# Recognizing the strands of a Pseudomonas carbon storage regulator

An exposed β-strand surface poses a mixed chemical problem: backbone groups need hydrogen-bond partners, nonpolar side chains need cover, and charges need compensation for any water they lose. The carbon storage regulator from Pseudomonas presents such a site to an antibody Fv. All structures and binding outcomes here are computed, not measured.

Target: MMILLDPGSGLAVNPQDISTMRIDQVQSYEGVVLLLQIRMRTGEQLTISGHRDRPVSLLHKQLLEAK

Starting Fv: VH: EVQLVESGGGLVQPGGSLRLSCAASGFTVSFSRMNWVRQAPGKGLEWVGEIVPIFLSSTTHYAESVKGRFTISRDDSKNSLYLQMNSLKTEDTAVYYCARAPLLRPRPMTEEENKSPWGQGTTVTVSS VL: DIVMTQTPLSLSVTPGQPASISCKSSQSLLLSDGRNILNWVLQKPGQSPQRLIYEASKRDSGVPDRFSGSGSGTDFTLKISRVEAEDVGVYYCMQTLYLPTFGQGTKLEIK

Computed backbone of the complex, before any changes:
């Protein structure tokens, strides 16, 4: 049961292996970008930005509901 | 521990090419703002270019002095940064450093997020 | 590009005496949240550069408290309250709010 985090790279995770999540922000030259910060149970840190079809808030909700 | 190690420097004739590598450990290069900076003999530091994180579309930017001749790339599977240098000139003779710059955030950075390491440098000599 | 201008370009200081380095930027480095995105970088003889100060006034881990940064907007200062022999090297101001640029550097020597 894998959920696609990033369509461009194909990165996907099992939601059961996520330890923590939070929504974060960074300043880019073109403005503020929302990010989803994911810490895996292994300790690996993943950082995902949204895209037009699935913003960060929607991805965050999807991962929370995949239980 | 956080570490950057450059390699690939050497002696090359004008008009030649070299590819520099920067191997990173202790952090993820694709989630970082990465810079190349050079220092000609007896001179100050000069920014060469950058690549921004993958979540900012991996955009690259270059100093005017190298634009069109140098290309920055990243290999995520090797956690490494590269500088392809083409059409080299004697003015490109320098020590080349890779470095990480923290991303700006509207919140306090963690210690890890704030780390700004530099590599030890690799020497490029462009001479006839 | 943002031009960073350092003065002086060279200092010769007796050990135990203070030193002061000025850095002026061609544009404000003040972010809307009140932070100034200005770094001070030291390159000791034969070594790679290392950051000393970030956000104009914050010391990196391991940097002695005799180093202090101040300033806002376009005018910034690095002070060393009591220069020691290990402080020799070239000091650069560097802005990273925009595409990064460095000052010319200030060479600090012990006389």
């Amino acid at each position: 049961m894998m959920i696609l985090l990033d369509p461009g790279s194909g990165l996907a995770v099992n939601p059961q292996d996520i330890s923590t999540m939070r929504i974060d922000q960074v300043q880019s030259y073109e403005g503020v970008v929302l990010l989803l910060q994911i810490r895996m149970r292994t300790g690996e840190q993943l950082t995902i930005s949204g895209h037009r079809d699935r913003p960060v808030s929607l991805l965050h909700k999807q991962l929370l509901e995949a239980k | 521990e956080v570490q950057l190690v450059e390699s690939g420097g050497g002696l090359v004739q004008p008009g030649g090419s070299l590819r520099l590598s920067c191997a990173a450990s202790g952090f993820t290069v694709s989630f970082s703002r990465m810079n190349w900076v050079r220092q000609a003999p007896g001179k100050g530091l000069e920014w060469v270019g950058e690549i921004v994180p993958i979540f900012l579309s991996s955009t690259t930017h270059y100093a005017e002095s190298v634009k069109g001749r140098f290309t920055i790339s990243r290999d995520d599977s090797k956690n490494s940064l590269y500088l392809q240098m083409n059409s080299l000139k004697t003015e490109d003779t320098a020590v080349y450093y890779c470095a990480r710059a923290p991303l700006l955030r509207p919140r306090p950075m963690t210690e890890e997020e704030n780390k700004s390491p530099w590599g030890q440098g690799t020497t490029v000599t462009v001479s006839s | 590009d943002i031009v960073m201008t350092q003065t002086p370009l060279s200092l010769s200081v007796t050990p135990g005496q203070p030193a002061s380095i000025s850095c002026k930027s061609s544009q404000s480095l003040l972010l809307s949240d009140g932070r100034n995105i200005l770094n001070w970088v030291l390159q000791k003889p034969g070594q790679s550069p290392q950051r000393l100060i970030y956000e104009a006034s914050k010391r990196d881990s391991g940097v002695p408290d005799r180093f202090s940064g101040s300033g806002s907007g376009t005018d910034f200062t690095l002070k060393i309250s009591r220069v020691e022999a290990e402080d020799v090297g070239v000091y650069y101001c560097m802005q990273t709010l925009y595409l990064p640029t460095f000052g010319q550097g200030t060479k600090l020597e012990i006389k």

Binder residues are marked HC (heavy chain) or LC (light chain), and numbering is sequential along each chain. Initially, CDR-H3 lies along the target strand from R22 to Q27, CDR-H1 and CDR-H2 reach the area around target T47, and both chains meet the target's loop residue Y29. Each step mutates the best design so far, the incumbent, and is compared with it.

## Step 1: HC R to Y at position 107

The HC Y107 variant is dropped, with weaker predicted binding. HC R107 forms a salt bridge with target D24, despite the like charge of target R22 nearby. Tyrosine cannot supply that ion pair, a likely cost, although its own placement is uncertain.

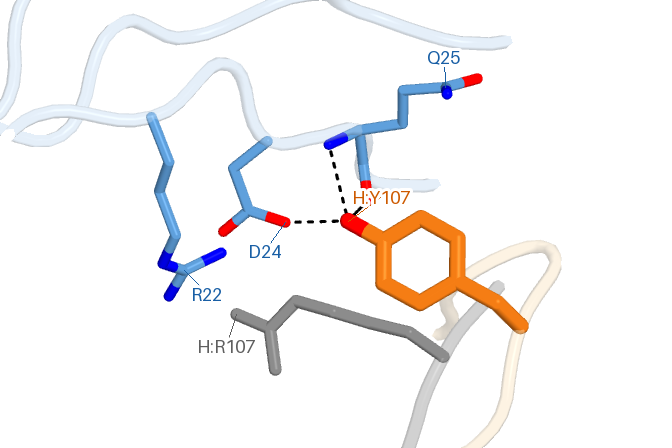
HC R (gray) to Y (orange) at position 107, with target R22, D24 and Q25 in blue. Throughout, dashed lines are the polar contacts of just the one model drawn; the text counts only contacts that most of the models share.

## Step 2: HC R to Y at position 105 and R to N at position 107

This variant is predicted to bind far worse. Both arginines pair with target D24, and HC R105 also rests against target V26. The variant has no reliable pose, but leaving the carboxylate without these partners plausibly explains the loss.

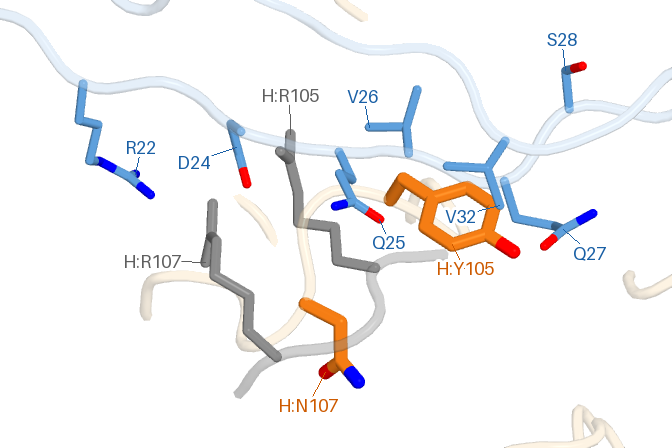
HC Y105 and N107 overlaid on the incumbent's pose, near target R22, D24 and V26.

## Step 3: HC L to Y at position 104 and R to D at position 107

The computed effect of this pair is strongly unfavorable. HC L104 makes a backbone hydrogen bond with target Q27, which tyrosine could in principle keep. HC D107 might repel target D24, but the new geometry is unresolved and neither mutation is isolated.

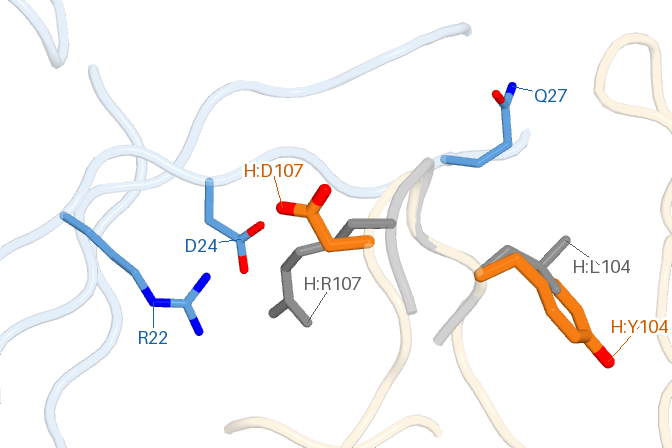
HC Y104 and D107 overlaid on the incumbent's pose, with target R22, D24 and Q27.

## Step 4: HC R to K at position 107 and LC L to P at position 99

This variant is set aside, with far weaker modelled binding. Lysine retains the charge facing target D24 but lacks arginine's broad hydrogen-bonding group. Proline replaces a leucine lying against target Y29 and constrains the backbone. Either could be responsible, and no dependable pose distinguishes them.

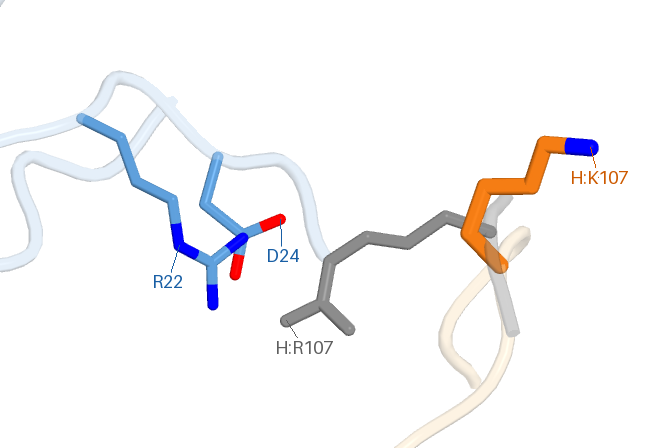
HC K107 overlaid on the incumbent's pose, beside target R22 and D24.

## Step 5: HC E to D at position 111

With HC D111, the Fv is expected to bind about the same, so the incumbent stays. Neither acid makes steady contact with the target, and shortening the side chain preserves its charge.

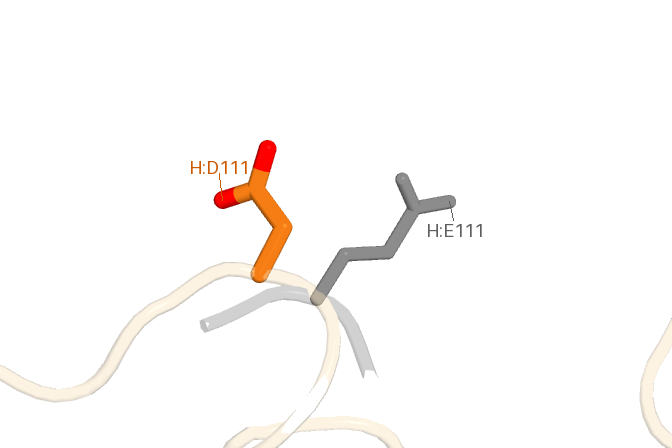
HC E to D at position 111, with no target residue near enough to draw.

## Step 6: HC R to S at position 107 and LC L to F at position 31

The predicted effect of these mutations is strongly unfavorable. LC L31 has no stable target contact here, whereas HC R107 pairs with target D24. Suspicion falls on the short, neutral serine, though the variant cannot be placed reliably and phenylalanine may contribute.

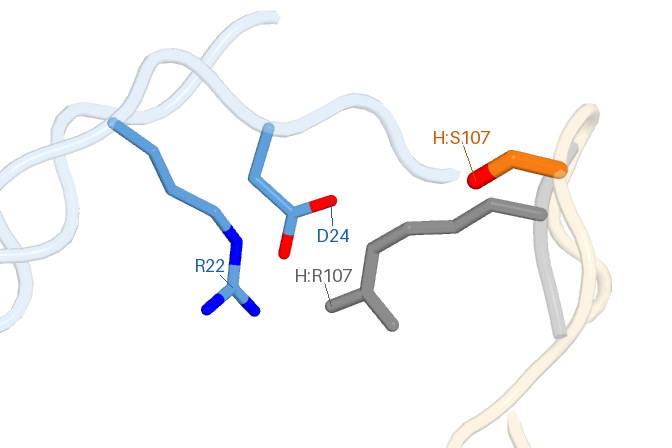
HC R to S at position 107, with target R22 and D24.

## Step 7: HC E to L at position 50

The HC L50 variant is dropped, as its computed binding is worse. HC E50 both touches target Y29 and hydrogen-bonds to it. Leucine's placement is uncertain, but its side chain cannot hydrogen-bond, suggesting that bulk alone is insufficient here.

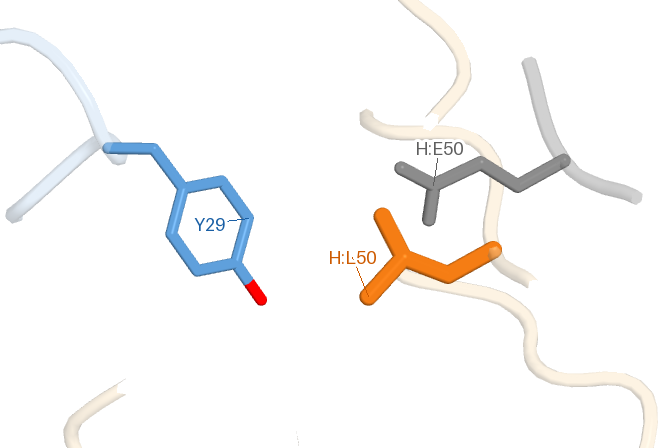
HC E to L at position 50, with target Y29.

## Step 8: HC R to N at position 107

With HC N107 alone, predicted binding is far worse. Asparagine cannot form the salt bridge to target D24, and no trustworthy pose emerges. This mutation could by itself account for step 2. Tyrosine costs less, perhaps because its ring replaces some of arginine's reach and flat surface.

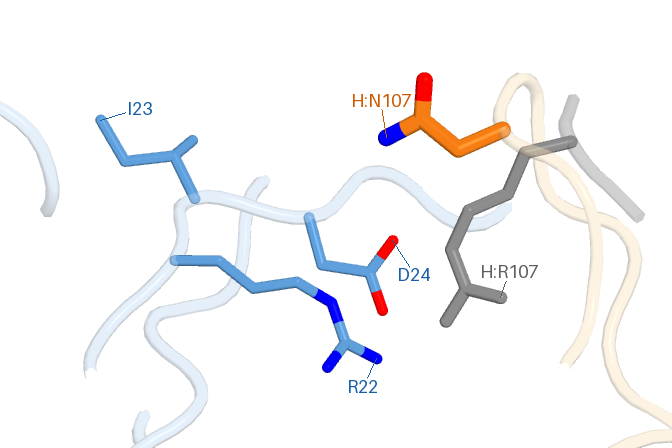
HC R to N at position 107, with target R22, I23 and D24.

## Step 9: HC F to T at position 31 and E to W at position 50

The modelled effect of this pair is strongly unfavorable. HC F31 covers target L46 and T47, while HC E50 hydrogen-bonds to target Y29. Threonine offers less cover and tryptophan may crowd the tyrosine, but the pose is uncertain and their effects cannot be separated.

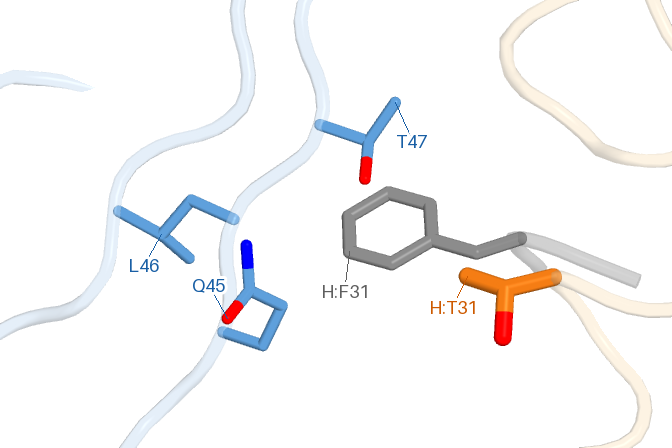
HC F to T at position 31, with target Q45, L46 and T47.

## Step 10: HC V to W at position 52

The HC W52 variant is a keeper: it is predicted to bind better and becomes the incumbent. Valine makes no lasting target contact, whereas the larger indole lies against target S28 and Y29. LC Y98 also gains a backbone hydrogen bond to target Y29. These additions apparently outweigh the loss of a salt bridge between HC E113 and target R22.

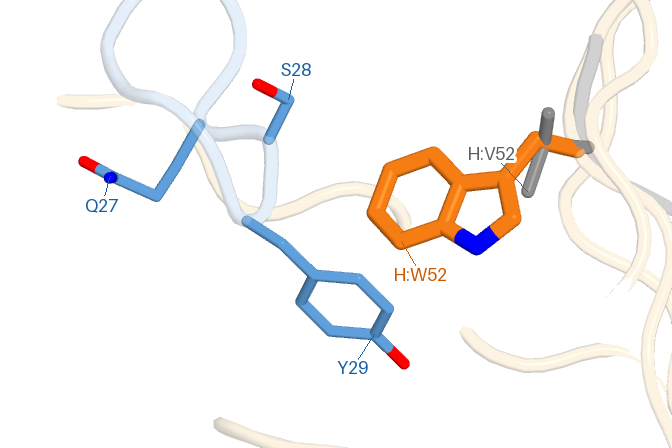
HC V to W at position 52, with target Q27, S28 and Y29.

## Step 11: HC E to N at position 50 and R to K at position 105

This variant is expected to bind far worse. HC N50 still hydrogen-bonds to target Y29, and HC K105 still pairs with target D24 and touches V26. However, target Y29 loses its packing against HC position 50 and its hydrogen bonds with HC R33 and LC Y98, while HC L56 leaves target V26. Modest substitutions can apparently preserve their own bonds yet disturb their neighbors'.

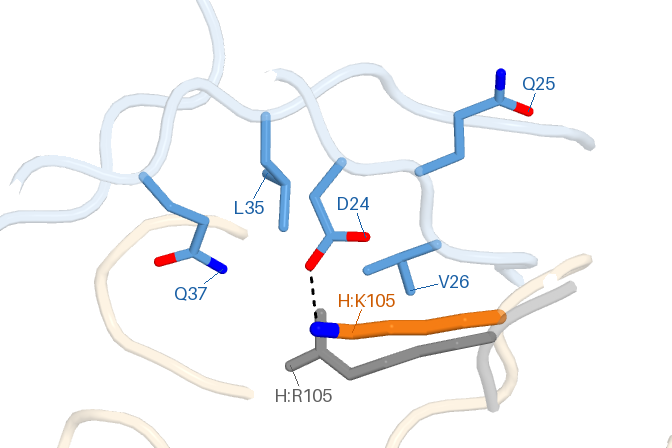
HC R to K at position 105, with target D24, Q25 and V26.

## Step 12: HC F to R at position 31

The predicted effect of HC R31 is favorable, and it joins HC W52 in the incumbent. Phenylalanine at this stage touches only target L46. Arginine instead lies along target Q45 and hydrogen-bonds to T47. A long chain with a polar tip probably suits these polar neighbors better than a bare ring.

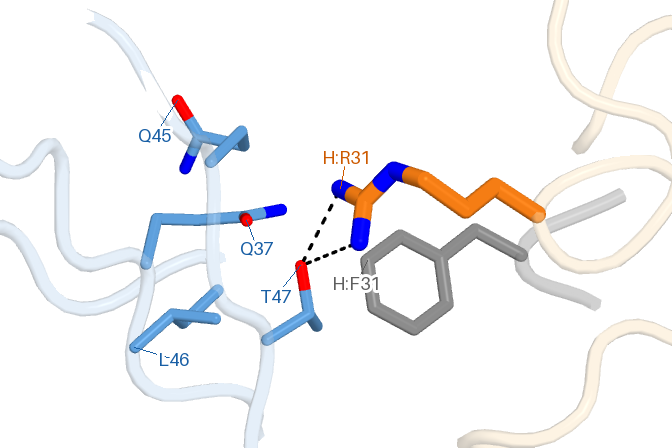
HC F to R at position 31, with target Q37, Q45, L46 and T47.

## Step 13: HC P to L at position 106

The HC L106 variant brings no gain and no loss in predicted binding, and is not retained. Leucine has the backbone NH that proline lacks. It keeps the contact with target Q25, adds a main-chain hydrogen bond there and reaches target V32. Lost packing may offset this: HC R31 leaves target Q45, and HC L56 and R105 leave target V26.

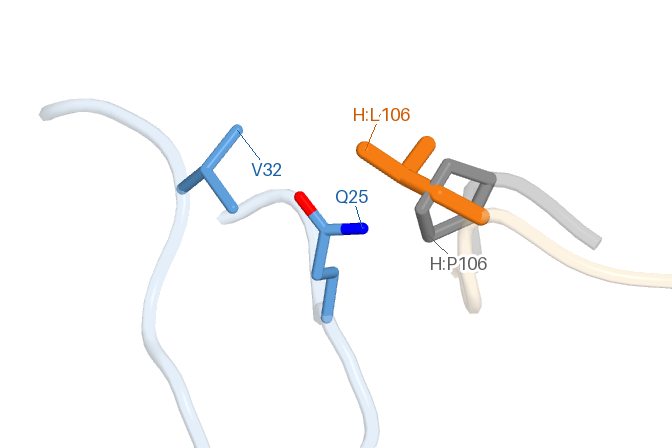
HC P to L at position 106, with target Q25 and V32.

## Step 14: HC L to W at position 56 and R to Q at position 105

With these mutations, modelled binding is far worse. HC L56 fits against target V26 and V33, where tryptophan may be too large. HC Q105 gives up the charge facing target D24 and may put an amide beside target V26. Without a reliable pose, both explanations remain tentative.

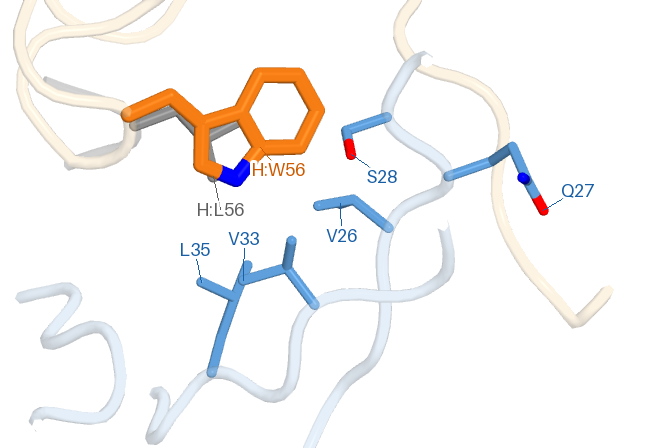
HC W56 overlaid on the incumbent's pose, near target V26, V33 and L35.

## Step 15: HC R to L at position 105 and P to L at position 106

The computed effect of the paired leucines is favorable, and both enter the incumbent. HC L105 surrenders the salt bridge to target D24 but stays against V26. HC L106 again bonds to the backbone of target Q25 and touches Q25 and V32. HC E113 no longer sits near the like charge of target D24, while LC Y98 loses its bond to target Y29.

Because HC L106 alone is neutral, HC L105 appears to make the difference, by itself or in cooperation. Nonpolar cover for target V26 may matter more here than charge.

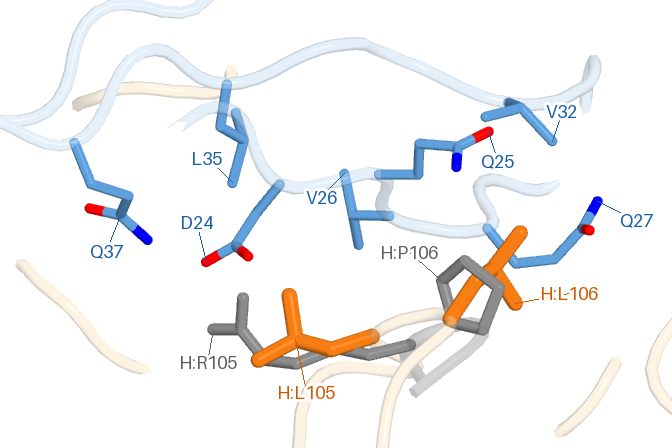
HC R to L at position 105 and P to L at position 106, with target D24, Q25, V26 and V32.

## Step 16: HC E to P at position 112 and LC L to F at position 31

This variant is dropped, with worse predicted binding. LC L31 now rests against target Q27, as does its replacement, and neither residue at HC position 112 steadily touches the target. The contacts do not explain the loss.

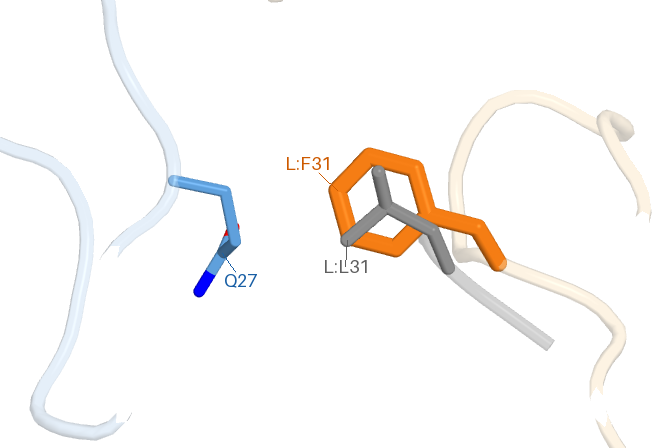
LC L to F at position 31, with target Q27.

## Step 17: LC Y to R at position 98

With LC R98, the Fv is predicted to bind about the same, and the incumbent stands. LC Y98 only grazes target Y29, whereas arginine lies against it and makes a backbone hydrogen bond. Why this closer contact brings no benefit is unclear.

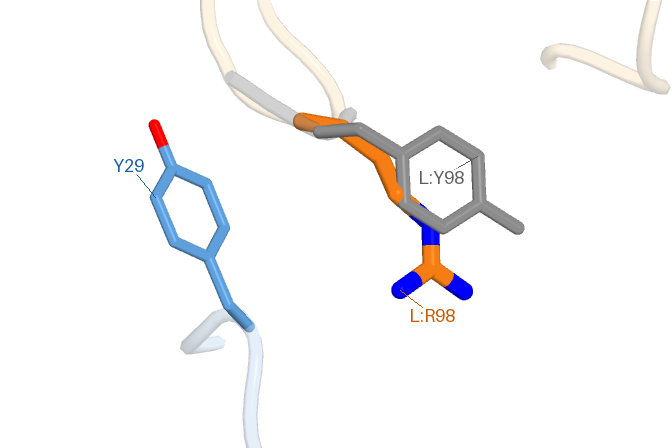
LC Y to R at position 98, with target Y29.

## The resulting design and what the site favors

The best design is that of step 15, predicted to bind far better than the start and modelled with a confident interface. Its mutations are all in HC: F to R at position 31, V to W at position 52, R to L at position 105 and P to L at position 106.

Final Fv: VH: EVQLVESGGGLVQPGGSLRLSCAASGFTVSRSRMNWVRQAPGKGLEWVGEIWPIFLSSTTHYAESVKGRFTISRDDSKNSLYLQMNSLKTEDTAVYYCARAPLLLLRPMTEEENKSPWGQGTTVTVSS VL: DIVMTQTPLSLSVTPGQPASISCKSSQSLLLSDGRNILNWVLQKPGQSPQRLIYEASKRDSGVPDRFSGSGSGTDFTLKISRVEAEDVGVYYCMQTLYLPTFGQGTKLEIK

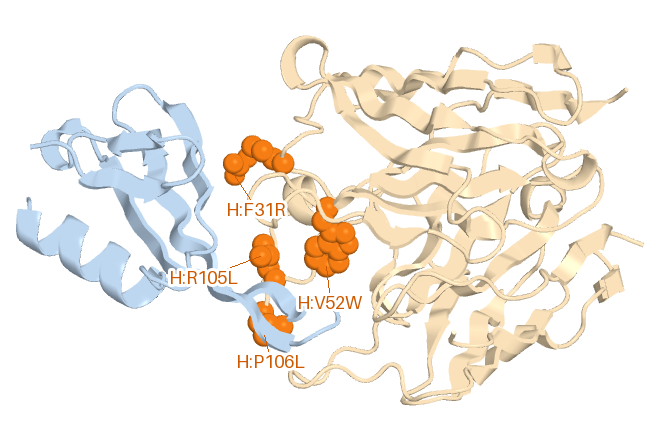
The final complex, with the target pale blue, the binder pale orange and the changed side chains as orange spheres.

Along the target strand, the predictions favor arginine at HC position 107 to pair with target D24, preceded by leucines at HC positions 103 to 106. These cover target V26 and V32 and bond to the backbone at target Q25 and Q27.

Around target Y29, they favor hydrogen bonds from HC E50 and R33 and a broad aromatic at HC position 52, with HC H61 and LC L99 alongside. Near target Q45 and T47, they favor a long hydrogen-bond donor at HC position 31. HC F55 and L56 supply nonpolar cover around target L35.

The clearest changes to avoid are replacing HC R107 and making HC position 50 nonpolar. Tryptophan at HC position 56, phenylalanine at LC position 31 and proline at HC position 112 or LC position 99 also warrant caution, although each is tested only alongside another mutation.